# Mutating a minibinder against a Bdellovibrio MarR-type protein

The target was an HTH marR-type domain-containing protein from Bdellovibrio.

Target sequence: MSNEIPESLRLFLRRNINSVSLLDVLFLLKRGAPQTWSPEELSVEMRTNKSYAASQLAELQALNLIHLDGTKYIYDPSPQDREMIEALESLYNSRRSTVINFIYSQPIDSIRDFADAFKIKKD

Starting binder: MFRFRYVKDRRDRRRLRRAAKRAVYLYKRGYIKREEFPEFYKEAVKYILGLDEDTDEIYFIAYELERYINELIYAD

Modelled complex:
């Protein structure tokens, strides 16, 4: 069966989404709209530290997918991005590993050196 | 703190934690760029667990590795 992601979604992912965590946070805020989120509230939901959660919100804001409503963030993409995100969420729910593999398989020049750095010779 | 709790082999769990810490160290020293991490997560899991095929289990563990590395990068 096809593992192909539609070209428009591939381009959206390449331009905006560099981690699975970022994608999961985006969908969380989308599903909860118009609920707002602070870094602290997100960190509880993510089960992680506030600084990591804050970084995810900052990235989504820099992409213009959420905005600050007072001291908390709210899902607010452009109409065009909304359509793309809805399609992507549907694909993520039906073909999750396909989307995750695409995110983790983006080409980089030095992947071989990166992988070699993690060889553990002694325990 | 239960990292990689779905990885049954205790030695493999230790290797994953060590790999994460080493990745963070190399990143902070400038030897690894941020854009190089996405492909690393999957490949490191496959290498450490000795797996040739992509499975949902690999991607789940790779996502745990992503989260752990970012927690370490952003730790205060």
């Amino acid at each position: 069966m096809s593992n192909e992601i539609p070209e428009s979604l591939r381009l959206f992912l390449r331009r905006n989404i560099n981690s699975v965590s970022l994608l999961d946070v985006l969908f969380l805020l989308k599903r909860g709209a118009p609920q707002t989120w602070s870094p602290e509230e997100l960190s509880v939901e993510m089960r992680t530290n506030k600084s990591y959660a804050a970084s995810q919100l900052a990235e989504l804001q820099a992409l213009n997918l959420i905005h600050l409503d007072g001291t908390k963030y709210i899902y607010d993409p452009s109409p065009q991005d909304r359509e793309m995100i809805e399609a992507l969420e549907s694909l993520y729910n039906s073909r999750r590993s396909t989307v995750i593999n695409f995110i983790y398989s983006q080409p980089i020049d030095s992947i071989r050196d990166f992988a070699d750095a993690f060889k553990i010779k002694k325990d | 703190m239960f990292r990689f709790r779905y990885v049954k082999d205790r030695r493999d769990r230790r290797r994953l934690r060590r790999a994460a810490k080493r990745a963070v160290y190399l990143y902070k020293r400038g030897y690894i760029k941020r854009e190089e991490f996405p492909e690393f997560y999957k490949e490191a899991v496959k290498y450490i667990l000795g797996l040739d095929e992509d499975t949902d289990e690999i991607y789940f563990i790779a996502y745990e590795l992503e989260r752990y590395i970012n927690e370490l990068i952003y730790a205060d």

Nothing was measured at the bench; all structures and effects on binding were computed predictions.

1. Asn70Tyr enlarged a residue on binder helix 3 that lay against target Tyr52. Predicted affinity fell, and the starting binder remained the working design. The new ring touched target Ser19 as well as Tyr52, and binder Arg34 gained a salt bridge to target Glu59. However, binder Glu36 and Glu39 lost hydrogen bonds to the target, suggesting that the added bulk unsettled helix 2.

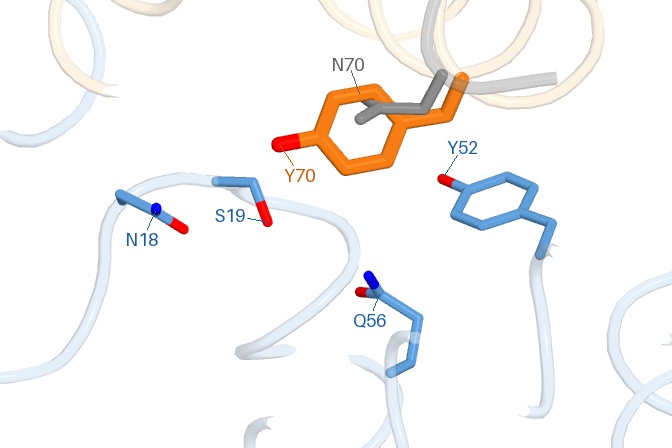
Asn70Tyr near target Ser19 and Tyr52, with the old side chain gray, the new one orange and target residues blue. Here and below, any dashes link polar atoms that lie close in one sampled model; the discussion ignores those that don't recur across predictions.

2. Arg67Gln replaced a helix 3 arginine that hydrogen-bonded to the backbone of target Met46. The variant scored far below the working design and could not be placed reliably on the target. Glutamine, shorter and neutral, may have lacked the reach or charge suited to this spot.

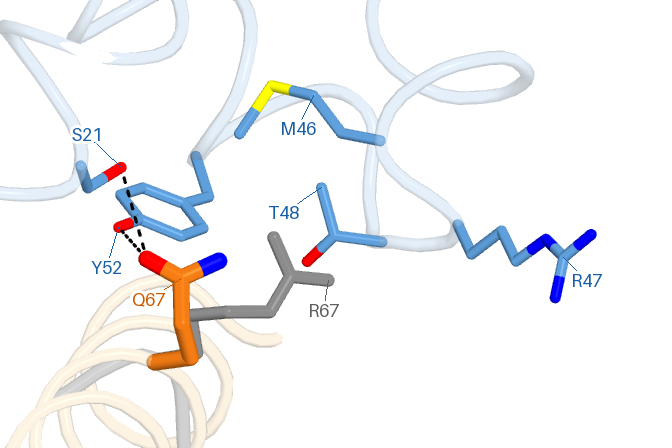
Arg67Gln beside target Met46, Arg47 and Thr48.

3. Tyr74Ser removed a helix 3 ring that rested on target Ser51, Tyr52 and Ser55. Predicted affinity decreased sharply. No dependable binding arrangement emerged, probably because serine was too small to cover that patch.

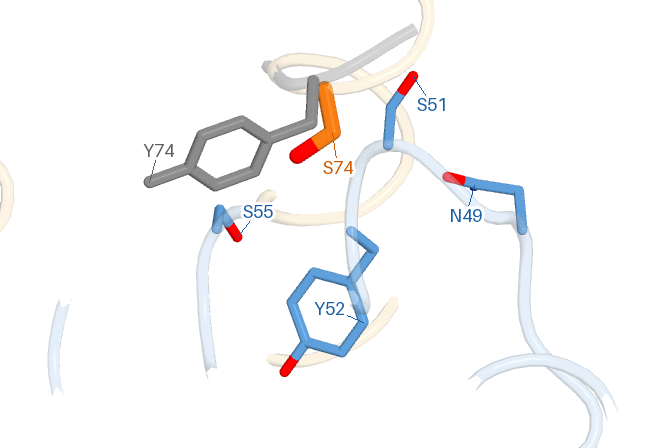
Tyr74Ser with target Ser51, Tyr52 and Ser55.

4. Ile32Val trimmed a binder loop residue that touched target Phe114. The score was essentially unchanged, and the mutation was not kept. Valine still met Phe114, apparently preserving the hydrophobic contact, although binder Glu71 stopped packing against target Thr48 and Tyr52.

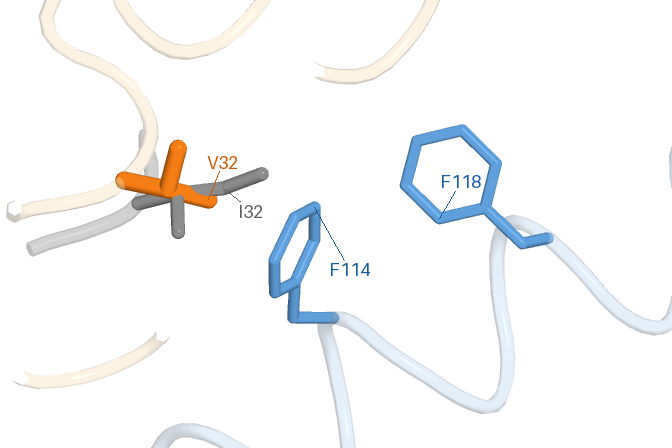
Ile32Val near target Phe114 and Phe118.

5. Arg11Tyr altered a helix 1 position with no persistent target contact. The variant came out level with the working design. Tyrosine found no partner either, which likely explained why trading a charge for a ring mattered so little.

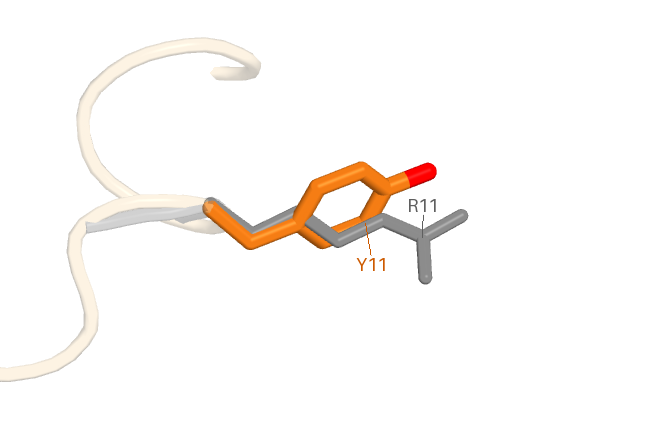
Arg11Tyr, with the old binder overlaid on the new pose and no target residue close enough to draw.

6. Tyr47Ala and Glu71Met came together. Binder Tyr47, on helix 2, touched target Lys119, while Glu71 lay against target Thr48 and Tyr52 and hydrogen-bonded to Thr48 and, through its backbone, Asn49. Predicted affinity held about steady, and neither mutation was kept. Alanine lost contact, and methionine retained only the backbone bond. Contacts shifted elsewhere too, and new packing of binder Asp56 and Phe60 against target Arg96, Ser97 and Ile100 may have offset the losses.

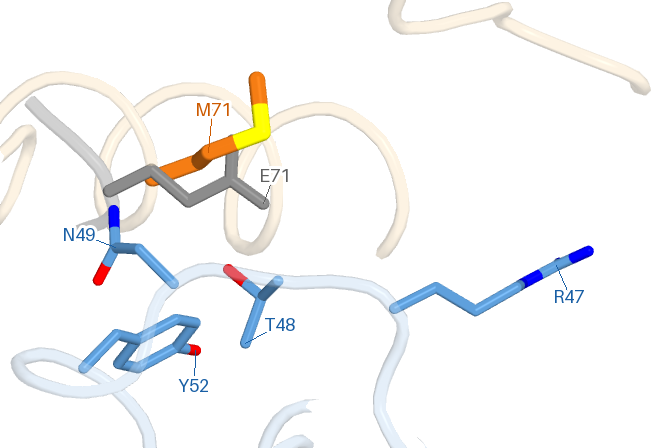
Glu71Met beside target Thr48, Asn49 and Tyr52.

7. Lys21Arg exchanged positive residues on helix 1, where lysine had no lasting contact with the target. The prediction hardly moved. Arginine likewise stayed out of the interface, consistent with a neutral swap.

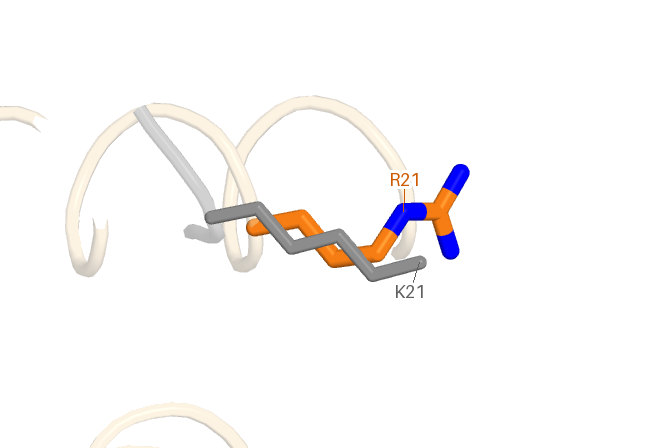
Lys21Arg, with no target residue near enough to show.

8. Glu36Arg and Tyr41Pro both changed helix 2. Glu36 touched target Ile108 and hydrogen-bonded to Ser110, while Tyr41 leaned on target Tyr104. The pair was far inferior by the score, and its placement was uncertain. Proline can disrupt a helix and the charge reversal may also have hurt, but their effects could not be separated.

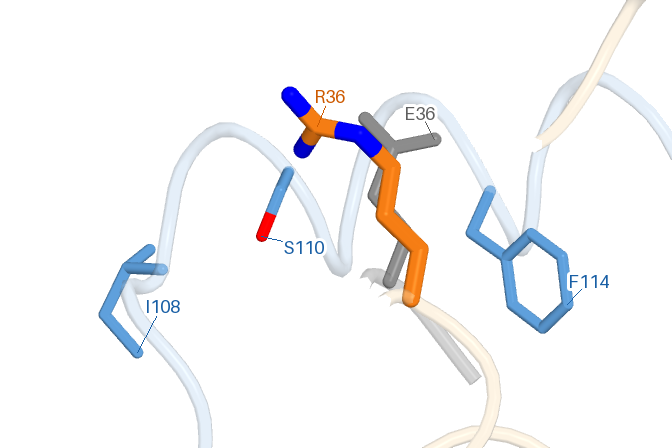
Glu36Arg with target Ile108, Ser110 and Phe114.

9. Glu36Ser and Glu66Ser removed two acidic side chains. Glu36 contacted target Ile108 and Ser110; Glu66, on helix 3, sat against target Ser19 and Val20 and hydrogen-bonded to Tyr104 and the backbone of Val20 and Ser21. Predicted affinity fell steeply, leaving no trustworthy model of the complex. A carboxylate suits the exposed backbone amides at the start of a target helix, so losing Glu66 was a plausible cause, though neither mutation was tried alone.

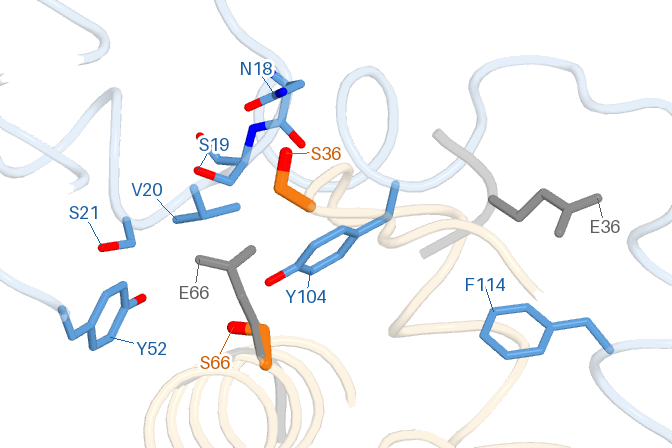
Glu36Ser and Glu66Ser overlaid on the earlier design's pose, with target Val20, Ser21, Tyr104 and Phe114.

10. Phe37Trp enlarged a helix 2 ring that met target Phe114. This variant came out behind in the prediction. Tryptophan made no stable target contact, and neighbouring Glu36 lost its packing against target Ile108, so the larger ring probably fitted poorly.

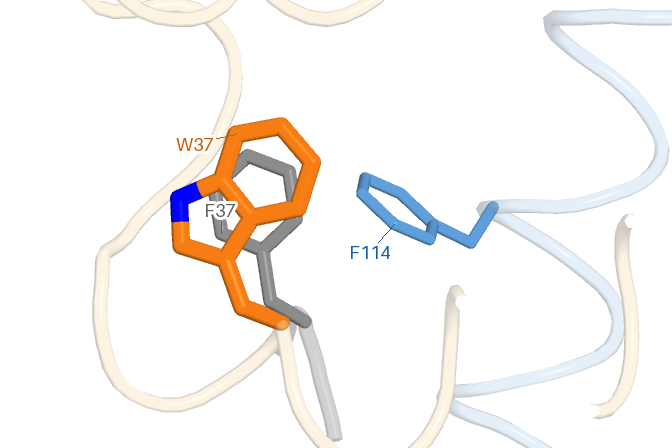
Phe37Trp next to target Phe114.

11. Tyr47Thr and Arg67Glu replaced the residues contacting target Lys119 and the Met46 backbone, respectively. The variant scored far below the working design, with no convincing bound position. Earlier variants made position 67 the likelier culprit, since glutamate cannot donate arginine's hydrogen bond, but a contribution from Thr47 remained possible.

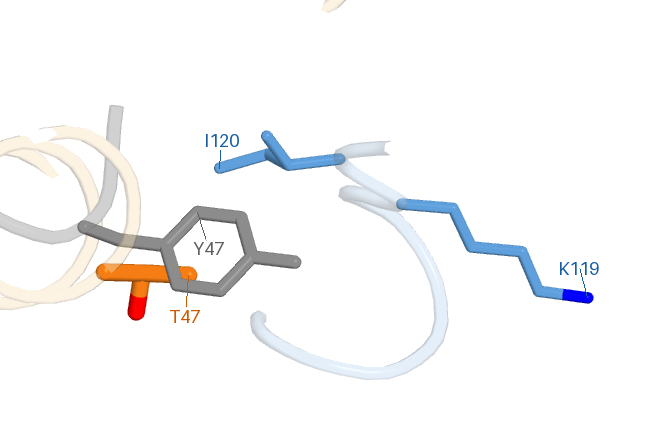
Tyr47Thr near target Lys119 and Ile120.

12. Phe60Glu put an acid on helix 3 where phenylalanine had no consistent target contact. Predicted affinity rose, and this variant became the working design. Glu60 formed a salt bridge with target Arg96, while binder Glu71 lost its packing against target Tyr52. Replacing an underused hydrophobic ring with a complementary charge likely accounted for the gain.

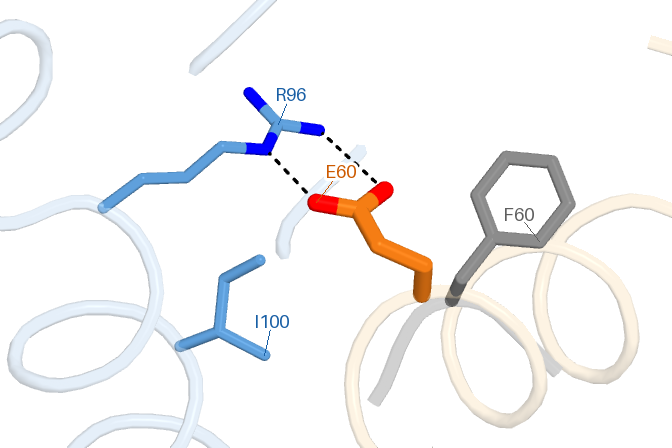
Phe60Glu with target Arg96 and Ile100.

13. Ile32Met and Tyr59Thr were combined. Ile32 touched target Phe114; Tyr59, on helix 3, covered target Ser97, Ile100 and Asn101 and hydrogen-bonded to the last. The variant came out ahead in the prediction, and both mutations joined the working design. Met32 reached target Phe118 as well as Phe114, and Phe118 gained contact with binder Leu26 while losing binder Tyr47. Thr59 still touched Ser97 and Ile100 and bonded to Asn101. Flexible methionine may have fitted the two rings better, but this variant alone could not assign credit.

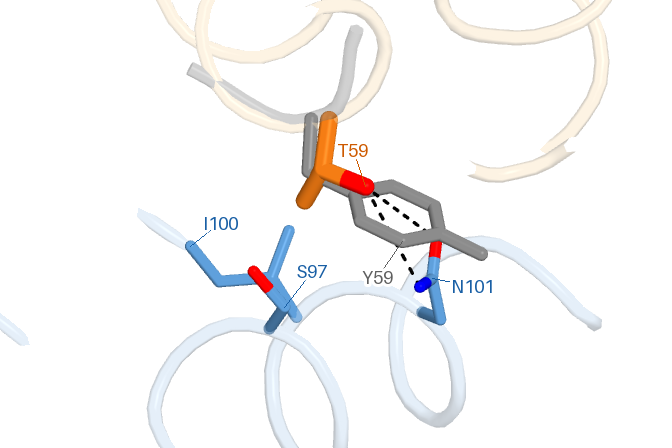
Tyr59Thr beside target Ser97, Ile100 and Asn101.

14. Glu71Met was next tried alone, replacing a glutamate that hydrogen-bonded to target Thr48 and, by its backbone, Asn49. Predicted affinity stayed about the same, so glutamate was retained. Only the backbone bond survived, implying that the side-chain bond added little, as is common for polar contacts competing with water.

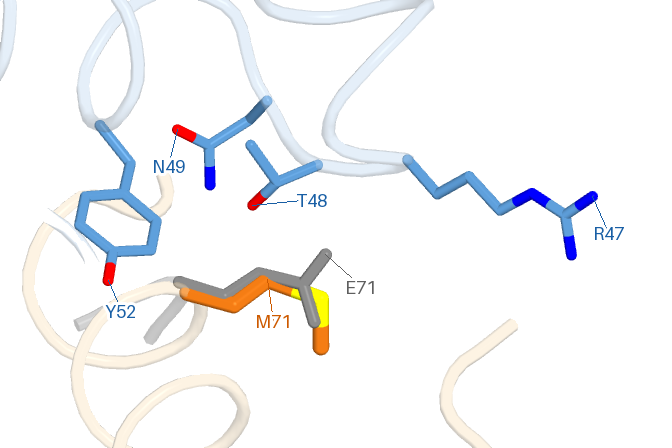
Glu71Met with target Arg47, Thr48, Asn49 and Tyr52.

15. Thr59Tyr accompanied Glu71Met. Thr59 contacted target Ser97, Ile100 and Asn101, and Glu71 bonded to target Thr48 and Asn49. The pair roughly tied with the working design and was set aside. Tyr59 lay against Ile100 and Asn101 and kept the hydrogen bond to Asn101, while Met71 again held just the backbone bond. Those preserved interactions apparently sufficed.

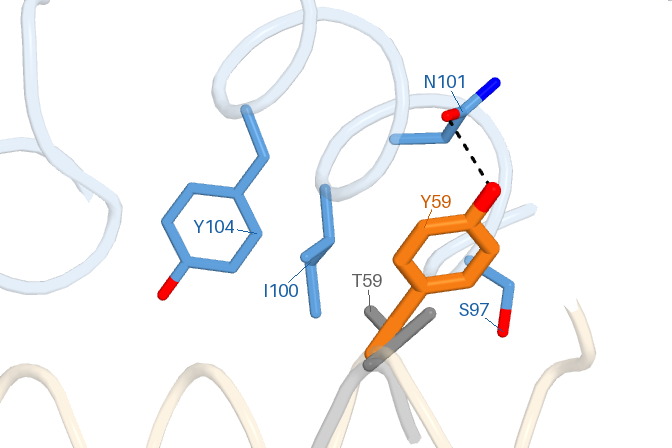
Thr59Tyr near target Ser97, Ile100, Asn101 and Tyr104.

16. Glu36Ala and Tyr41Glu revisited helix 2. In the working design, Glu36 now formed a salt bridge with target Arg112, and Tyr41 still met target Tyr104. Predicted affinity decreased greatly. Ala36 had no regular partner, although Glu41 still touched Tyr104. Despite some new packing elsewhere, binder Leu26 moved from target Phe118 to Ala117, and binder Thr59 lost its bond to target Asn101. Removing a charge pair and an aromatic ring together may have shifted the binder.

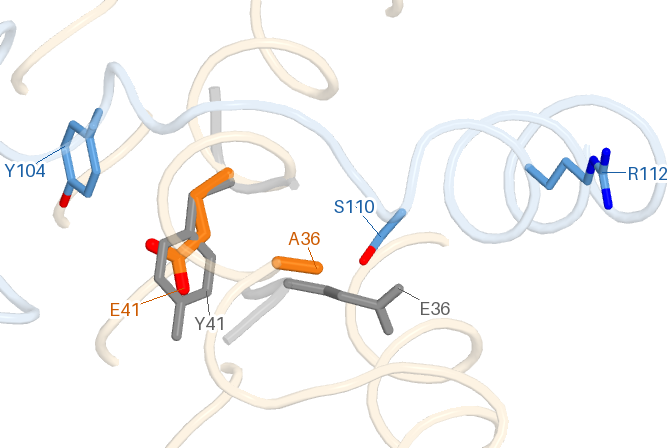
Glu36Ala and Tyr41Glu with target Tyr104, Ser110 and Arg112.

17. Thr59Tyr alone restored the original residue where threonine touched target Ser97 and Ile100 and bonded to Asn101. The score showed no real change, and threonine stayed. Tyrosine contacted all three and kept the hydrogen bond, while binder Ile48 gained a backbone bond to target Lys122. Since either residue served at position 59, Ile32Met probably supplied the gain in variant 13.

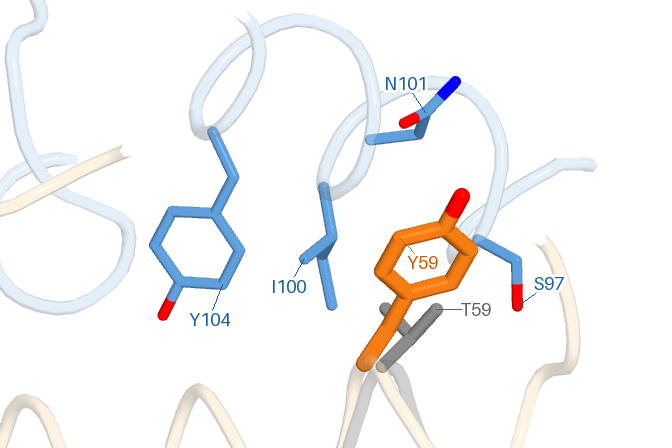
Thr59Tyr beside target Ser97, Ile100 and Asn101.

The best design was variant 13, carrying Ile32Met, Tyr59Thr and Phe60Glu. It scored far above the starting binder, and its interface was modelled with confidence.

Final binder: MFRFRYVKDRRDRRRLRRAAKRAVYLYKRGYMKREEFPEFYKEAVKYILGLDEDTDEITEIAYELERYINELIYAD

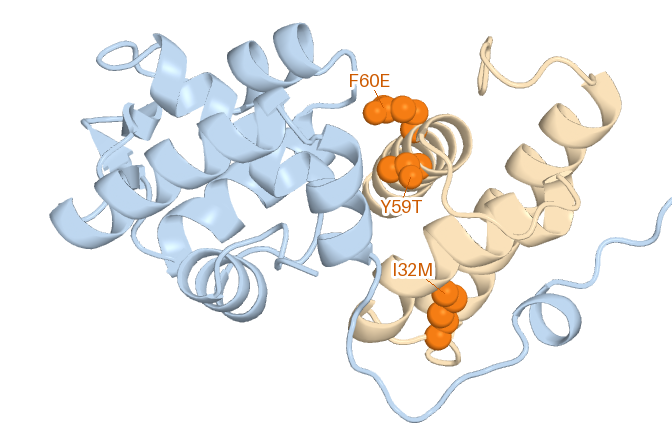
The final complex, with the target pale blue, the binder pale orange and side chains that differ from the start as orange spheres.

Against this target, the predictions favored an acid at binder position 60, facing target Arg96, and a long, flexible hydrophobic residue at 32, spanning target Phe114 and Phe118. They also favored keeping an aromatic ring at 74 against target Tyr52, and arginine at 67, although the final contacts did not explain that arginine's value. Paired mutations gave less direct support for acids at 36 and 66, facing target Arg112 and the Val20–Ser21 backbone, and for a ring at 41 against target Tyr104. Binder Phe40, on the two target phenylalanines, and Tyr63, bonded to target Asp24, also lined the interface but went untested.

Position 59 accepted threonine or tyrosine, both bonding to target Asn101, and positions 11, 21 and 71 tolerated the mutations tried. The changes to avoid, by these predictions, were added bulk at 37 or 70, a small residue at 74, loss of arginine at 67, and removing Glu36 together with Tyr41 or Glu66.